# Antibody Fv designs against Pseudomonas CheW

Target, the chemotaxis protein CheW (possibly one domain of it): MQILVFQLAEAAAALPTTAIRQVLPLLRLTRFPAAPAGVAGLMNLHGAAIPVVDVTAMSGGPAARARQDTRILLVDFTLPEGDSRPLGLVVEGVAGVRRVTAR

Starting Fv, numbered sequentially within VH and VL: VH: QVQLVQSGAEVKKPGSSVKVSCKASGGTSGLDQYSWVRQAPGQGLEWMGWILSNGDMKNYAQKFQGRVIITADESSNTAYMELNSLKSEDTAVYYCAKQPADTGGLGDYYDDPESDIWGQGTMVTVSS VL: DIVLTQTPLSLPVSLGDQASISCRSSQSLSLLSLFTNVHWYLQKPGQSPKLLIYKVSNRESGVPDRFSGSGSGTDFTLKISRVEAEDLGVYFCSQLDLWLQVTFGAGTKLELK

Predicted structure:
Amino acid sequence: MQILVFQLAEAAAALPTTAIRQVLPLLRLTRFPAAPAGVAGLMNLHGAAIPVVDVTAMSGGPAARARQDTRILLVDFTLPEGDSRPLGLVVEGVAGVRRVTAR
Amino acid sequence: QVQLVQSGAEVKKPGSSVKVSCKASGGTSGLDQYSWVRQAPGQGLEWMGWILSNGDMKNYAQKFQGRVIITADESSNTAYMELNSLKSEDTAVYYCAKQPADTGGLGDYYDDPESDIWGQGTMVTVSS
Amino acid sequence: DIVLTQTPLSLPVSLGDQASISCRSSQSLSLLSLFTNVHWYLQKPGQSPKLLIYKVSNRESGVPDRFSGSGSGTDFTLKISRVEAEDLGVYFCSQLDLWLQVTFGAGTKLELK
Repeated sequence: MQILVFQLAEAAAALPTTAIRQVLPLLRLTRFPAAPAGVAGLMNLHGAAIPVVDVTAMSGGPAARARQDTRILLVDFTLPEGDSRPLGLVVEGVAGVRRVTAR
Repeated sequence: QVQLVQSGAEVKKPGSSVKVSCKASGGTSGLDQYSWVRQAPGQGLEWMGWILSNGDMKNYAQKFQGRVIITADESSNTAYMELNSLKSEDTAVYYCAKQPADTGGLGDYYDDPESDIWGQGTMVTVSS
Repeated sequence: DIVLTQTPLSLPVSLGDQASISCRSSQSLSLLSLFTNVHWYLQKPGQSPKLLIYKVSNRESGVPDRFSGSGSGTDFTLKISRVEAEDLGVYFCSQLDLWLQVTFGAGTKLELK
């Protein structure tokens, strides 16, 4: 199984690569005053407006910092009724893909 | 002082389409968000969608997906809402509203002041 | 879809009364409730809606301090400390969800007894 390793604030975290549709650079985002807390803004992917959230800031922690290894992870968020919606997650310290094997 | 001026009242037959305009006057110099909201007689407010003033992004209410087309002409500071396949229940006053938007990086999304400007409304009557 | 339930639907008052209007969100996921920002509008007879309160408790410029908003989670309240004649009309709450869908409550008509 392949995983992507990154940071949320100072904690290491990982997701399986199958959970991630795309890893994007930190794009300039469209912001507006009514946006919910923790929403960093909107990104435009082929005309689609996709919300980008800063998970650490949403939880009351410090906002993610714009560094060379800061990325947006495009994921599908599944609602209880089964519908999926696109969502961008700001993550720091993207280190790359690792292979994990059970032993 | 910025104002939103909408096109005049319209009477339409079922099955036809309507296109309402919303012009910002009094000078705008940045990126804005236009929103469309309607109100049937004696009823509440119903959001239809929004668009950025440069046309780069838009979002529609699920109820109107497939029937509504929202566009913006940046050079004329005008937004448009077109509603297709009109029914009698589409009889309403259609409002546009505008608020500022910008582009930027992380960390500044909590502090922007709210600003909210509404047009005068456009009555659209759909009668058989 | 999120439903905003306003109560009461009609609120008769005398001038000088305190008024309180409730807005309850139907959002069922506790994680998504962290994104709940409720806004309040007033529509006076024959006029377009006008924003009063944004992001639960922030007054729009020019809105008198007799208006206050509060709430968290799924329950939100607009209060008017002393109703004046210019405050009469229909009050709407609204919510923007994470995917930028907007919902309005059905409205509360503030009217003289």

All structures here are computer models, and the effects on binding are predicted from them, not measured.

## Design 1

VH Gly104→Asn and Pro113→Ala, both in CDR-H3, are predicted to be harmless. Gly104 forms a backbone hydrogen bond with CheW Leu29, whereas Asn only grazes that residue and Arg31. Position 113 skims CheW Pro33 either way. The starting Fv remains the template.

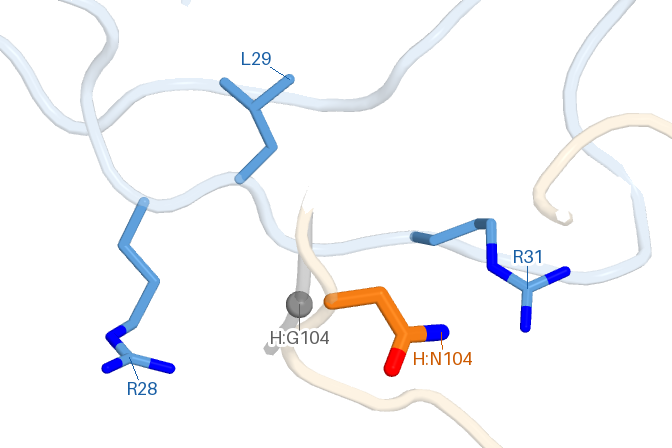
VH Gly104→Asn near CheW Arg28, Leu29 and Arg31, with the old side chain gray, the new one orange and target residues blue. Each close-up shows one of several predicted models, with close polar atoms joined by dashes; the text goes by what most predictions agree on, which may be fewer bonds.

## Design 2

With VH Asp56→Ser and VL Leu96→Tyr, the design ranks about level with the template and is set aside. Ser56 loses the backbone hydrogen bond from CDR-H2 to CheW Asn44. In CDR-L3, Tyr96 rests against CheW Ala34 as Leu does, so the ring adds no new partner.

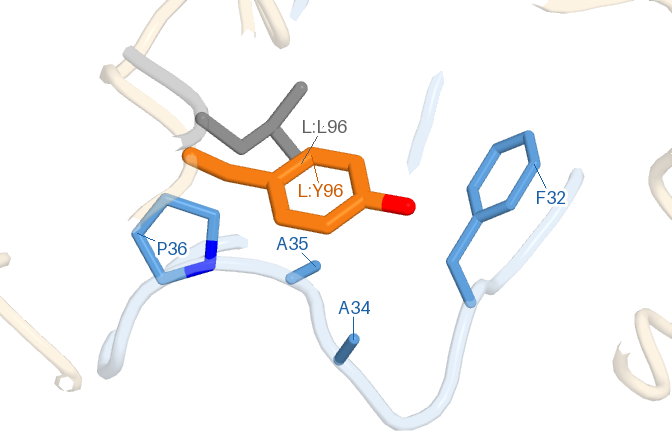
VL Leu96→Tyr beside CheW Phe32, Ala34, Ala35 and Pro36.

## Design 3

VH Met57→Tyr and Asp112→Glu send predicted affinity sharply down. In the template, Met57 of CDR-H2 lies against CheW Thr30, Leu42, Asn44 and Ala49, while Asp112 hardly reaches Pro33. The mutant cannot be placed reliably, so its contacts offer no explanation.

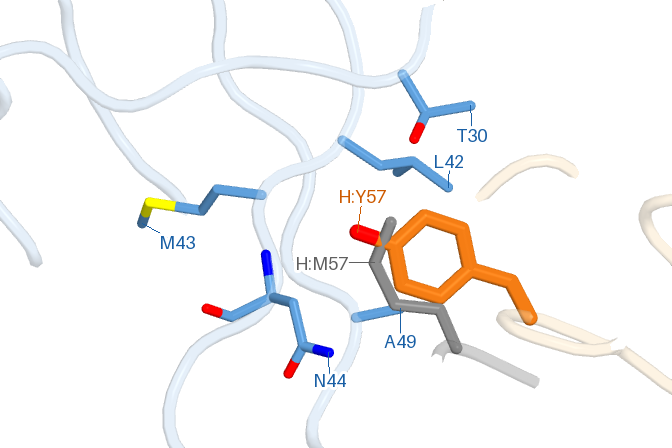
VH Met57→Tyr with CheW Thr30, Leu42, Met43, Asn44 and Ala49.

## Design 4

VL Asn37→Ser and Gln101→Glu raise predicted affinity. In CDR-L1, Ser37 trades packing against CheW Pro36 for a hydrogen bond to the Ala34 backbone. In CDR-L3, Glu101 forms a salt bridge with CheW Arg85, where neutral Gln has no stable partner. Either gain may offset VL Trp99 slipping off CheW Phe77. This design becomes the template.

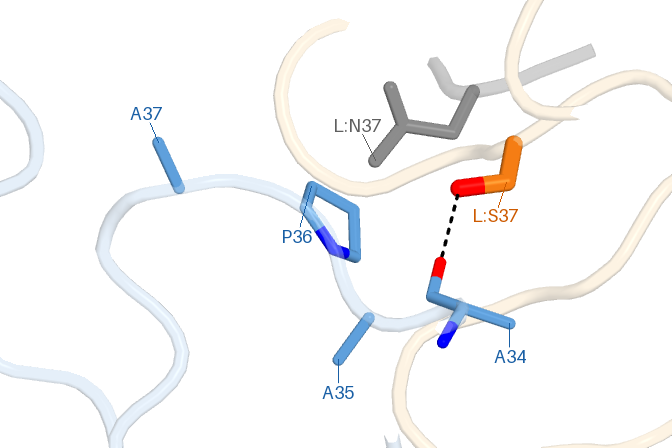
VL Asn37→Ser beside CheW Ala34, Ala35, Pro36 and Ala37.

## Design 5

VH Gly105→Asn with VL Leu98→Val leaves predicted affinity about unchanged. The shorter Val keeps CheW Val39 and Pro51 but no longer reaches Val53 or Leu87. Asn105 brushes CheW Arg28 and Arg31, and VH Thr103 gains a backbone hydrogen bond to Arg28, perhaps compensating. The template stays.

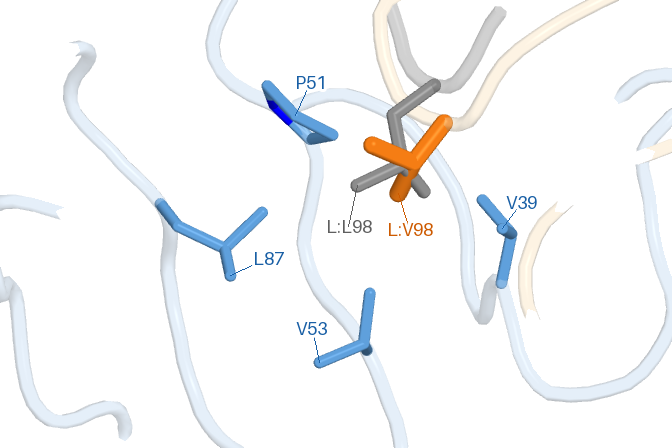
VL Leu98→Val among CheW Val39, Pro51, Val53 and Leu87.

## Design 6

The design carrying VH Gly107→Met and VL Lys55→Gln ranks lower. Lys55, in CDR-L2, packs against CheW Ala34 and hydrogen-bonds to the backbone of Pro33 and Ala35; Gln retains only the Ala35 bond. Met107 adds packing on CheW Ala63, but replacing glycine may also constrain CDR-H3.

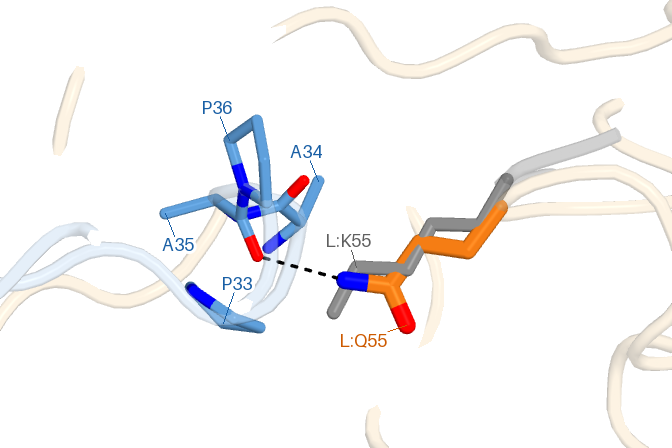
VL Lys55→Gln beside CheW Pro33, Ala34, Ala35 and Pro36.

## Design 7

VL Ser37→Met and Trp99→Gln are predicted to be very harmful together. Met37 exchanges the hydrogen bond to CheW Ala34 for packing on Pro36 and Ala37. Gln99 still meets CheW Leu79 and Arg85 but, lacking the broad indole ring, loses Pro51. The disruption spreads: VL Glu101 loses its salt bridge, and VL Leu100 shifts from CheW Phe32 to Ala49 and Pro51.

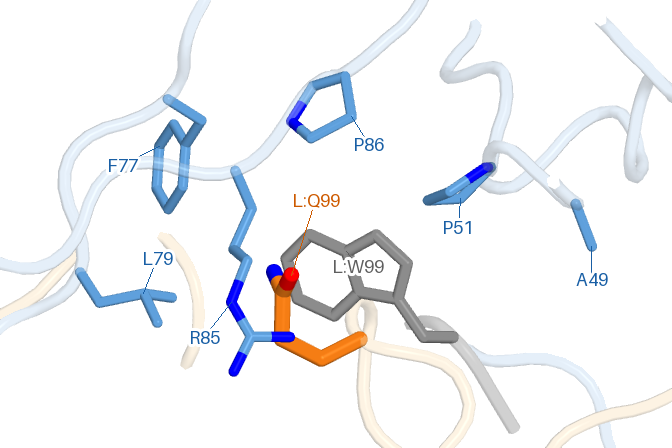
VL Trp99→Gln with CheW Ala49, Pro51, Phe77, Leu79, Arg85 and Pro86.

## Design 8

VL Leu29→Phe and Leu34→Ser, in CDR-L1, make little difference to the ranking. Phe29 reaches CheW Pro80, where Leu has no lasting contact, and position 34 only skims the surface around CheW Pro36 in either form. Both appear peripheral, and neither mutation is kept.

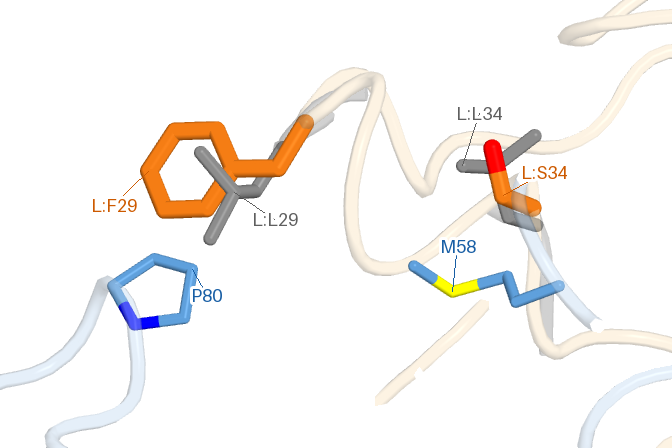
VL Leu34→Ser and Leu29→Phe with CheW Met58 and Pro80.

## Design 9

Predicted affinity falls with VH Leu31→Ser and Met57→Tyr. Ser31, in CDR-H1, gives up only a glancing contact with CheW Thr30. Tyr57 holds CheW Asn44 and Ala49 but loses Thr30 and Leu42, suggesting that a rigid ring fits this site less well than flexible Met.

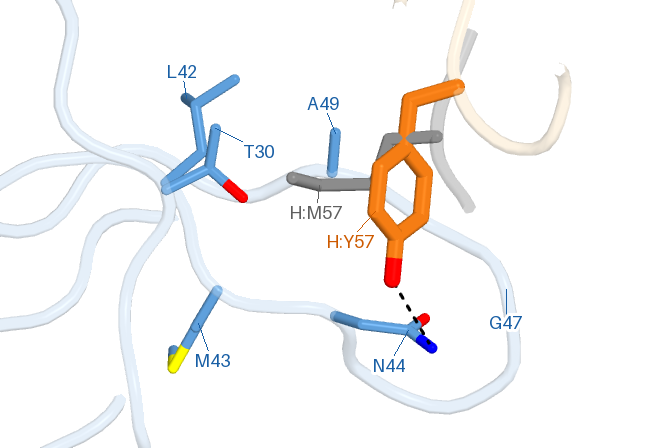
VH Met57→Tyr with CheW Thr30, Leu42, Met43, Asn44, Gly47 and Ala49.

## Design 10

VH Pro100→Asp and Tyr109→Leu are predicted to be neutral as a pair and are not adopted. Asp100 loosens the packing on CheW Pro33, and Leu109 leaves Ala63 for a backbone hydrogen bond to Arg31. VH Thr103 and Tyr110 gain contacts with CheW Arg28 and Arg31, respectively, so CDR-H3 seems able to resettle.

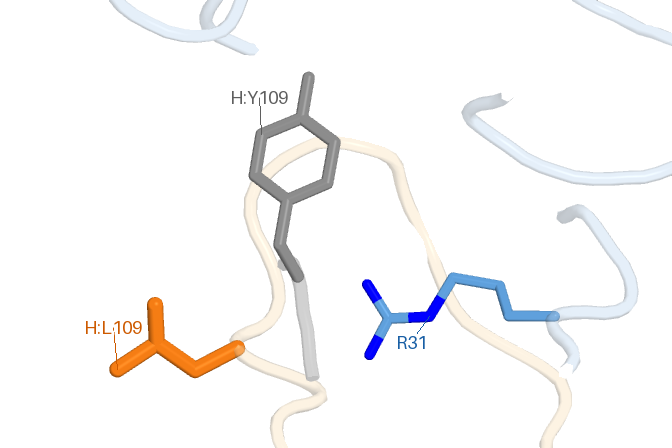
VH Tyr109→Leu near CheW Arg31, with the old binder laid onto the new pose.

## Design 11

With VH Leu52→Tyr and Met57→Phe, the design ranks lower. Phe57 keeps all of Met's partners and adds CheW Met43. Tyr52 trades CheW Phe32 for Leu42 and a hydrogen bond to the Arg31 backbone. However, VH Trp50 loses CheW Leu42, and VH Asp102 loses its salt bridge to Arg31. The added bulk in CDR-H2 may displace these neighbours.

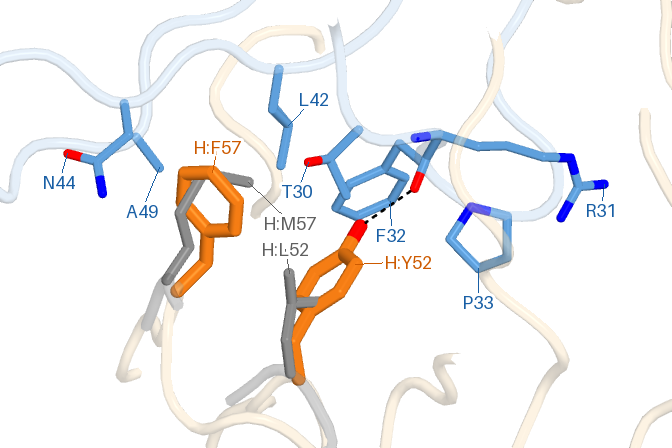
VH Met57→Phe and Leu52→Tyr with CheW Thr30, Arg31, Phe32, Pro33, Leu42, Asn44 and Ala49.

## Design 12

VL Leu31→Tyr with Lys55→Val is predicted to be harmful. Tyr31 packs against CheW Phe77 just as Leu does. Short, nonpolar Val55 cannot donate side-chain hydrogen bonds to the backbone of CheW Pro33 and Ala35, and scarcely reaches Ala34. As in design 6, losing the lysine is the likelier cause.

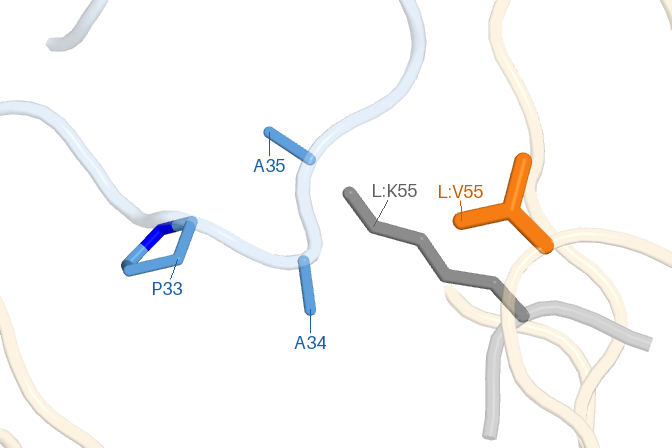
VL Lys55→Val beside CheW Pro33, Ala34 and Ala35.

## Design 13

Predicted affinity rises with VH Thr103→Glu and VL Leu100→Met. The longer, flexible Met100 keeps CheW Phe32 and Leu42 and also reaches Ala35, plausibly filling this hydrophobic site better. Glu103 gives up packing on CheW Arg28 and forms no salt bridge. Nearby contacts reshuffle, with VH Gln33 and Gln99 settling on CheW Pro33, so the credit is uncertain. Both mutations enter the template.

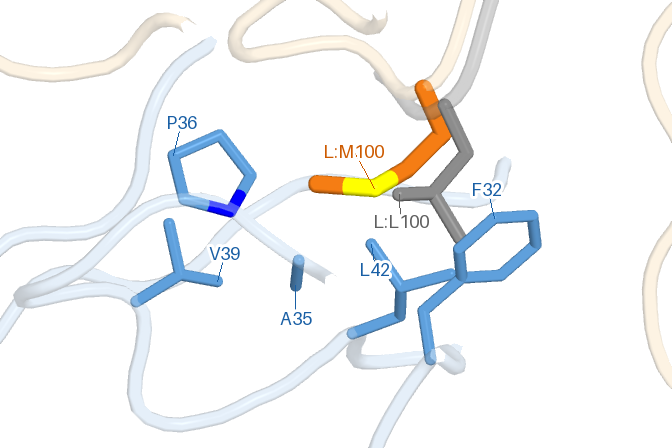
VL Leu100→Met among CheW Phe32, Ala35, Pro36, Val39 and Leu42.

## Design 14

VL Leu29→Asn and Thr36→Ser leave the ranking essentially where it is, and the template stands. Asn29 picks up CheW Pro80, as Phe does in design 8, again without a predicted benefit. Position 36 only grazes CheW Pro36, with or without its methyl group.

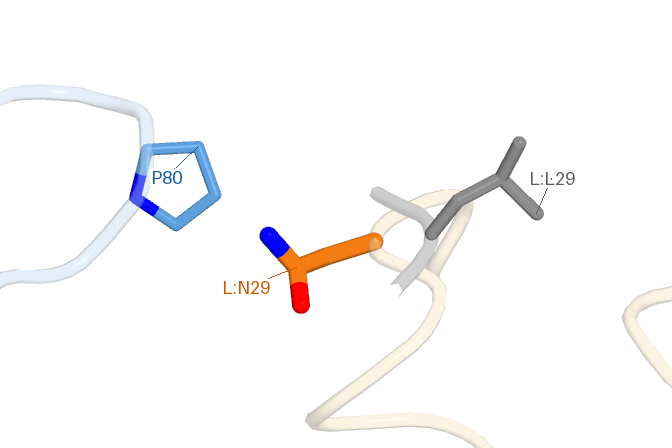
VL Leu29→Asn near CheW Pro80.

## Design 15

VH Leu106→Phe and Tyr109→Glu are predicted to be harmless but are not kept. Phe106 covers much the same CheW patch, including Leu26, Ala64 and Val90, swapping Arg65 for Ala40. Glu109 loses Tyr's hydrogen bond to CheW Asp54 and its packing on Ala40, Ala57 and Ala63. VH Tyr110 gains CheW Arg31, but the contacts do not fully explain the tolerance.

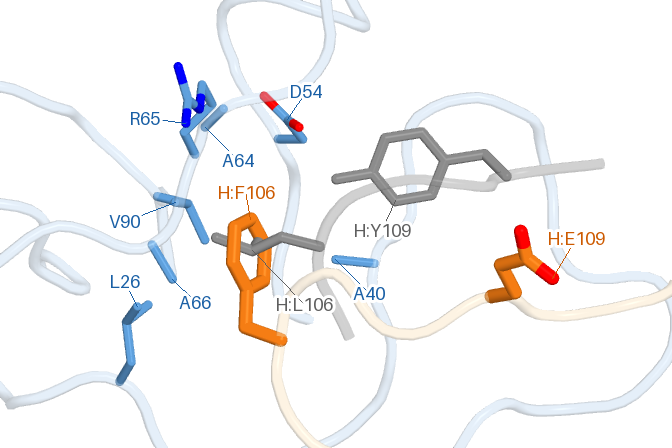
VH Leu106→Phe and Tyr109→Glu with CheW Leu26, Ala40, Asp54, Ala64, Arg65, Ala66 and Val90.

## Final design and what CheW favors

Design 13 is the best overall, carrying VH Thr103→Glu and VL Asn37→Ser, Leu100→Met and Gln101→Glu. It ranks far above the starting Fv, and its predicted interface is moderately confident.

Final Fv: VH: QVQLVQSGAEVKKPGSSVKVSCKASGGTSGLDQYSWVRQAPGQGLEWMGWILSNGDMKNYAQKFQGRVIITADESSNTAYMELNSLKSEDTAVYYCAKQPADEGGLGDYYDDPESDIWGQGTMVTVSS VL: DIVLTQTPLSLPVSLGDQASISCRSSQSLSLLSLFTSVHWYLQKPGQSPKLLIYKVSNRESGVPDRFSGSGSGTDFTLKISRVEAEDLGVYFCSQLDLWMEVTFGAGTKLELK

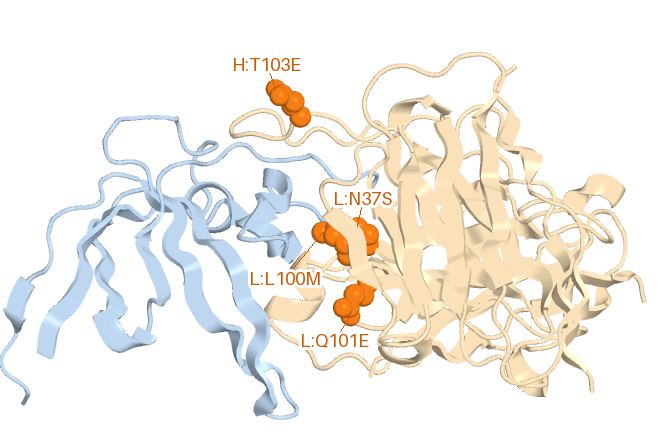
The final complex, with CheW pale blue, the Fv pale orange and side chains that differ from the start as orange spheres.

The predictions favor flexible hydrophobic side chains around CheW Leu42, namely Met at VH 57 and VL 100, and a broad aromatic, VL Trp99, over CheW Pro51 and Leu79. The exposed backbone of CheW Pro33 to Ala35 suits hydrogen-bond donors: long Lys at VL 55 and small Ser at VL 37. Acidic VH Asp102 and VL Glu101 complement CheW Arg31 and Arg85. VH 106 accepts Leu or Phe against CheW Leu26 and Val90, while VH 109 and VL 29 tolerate varied chemistry.

Because the mutations come in pairs, individual roles remain inferences. With that caveat, the predictions argue against aromatics at VH 57, replacing VL Lys55, and enlarging VL Ser37 while removing the ring of VL Trp99.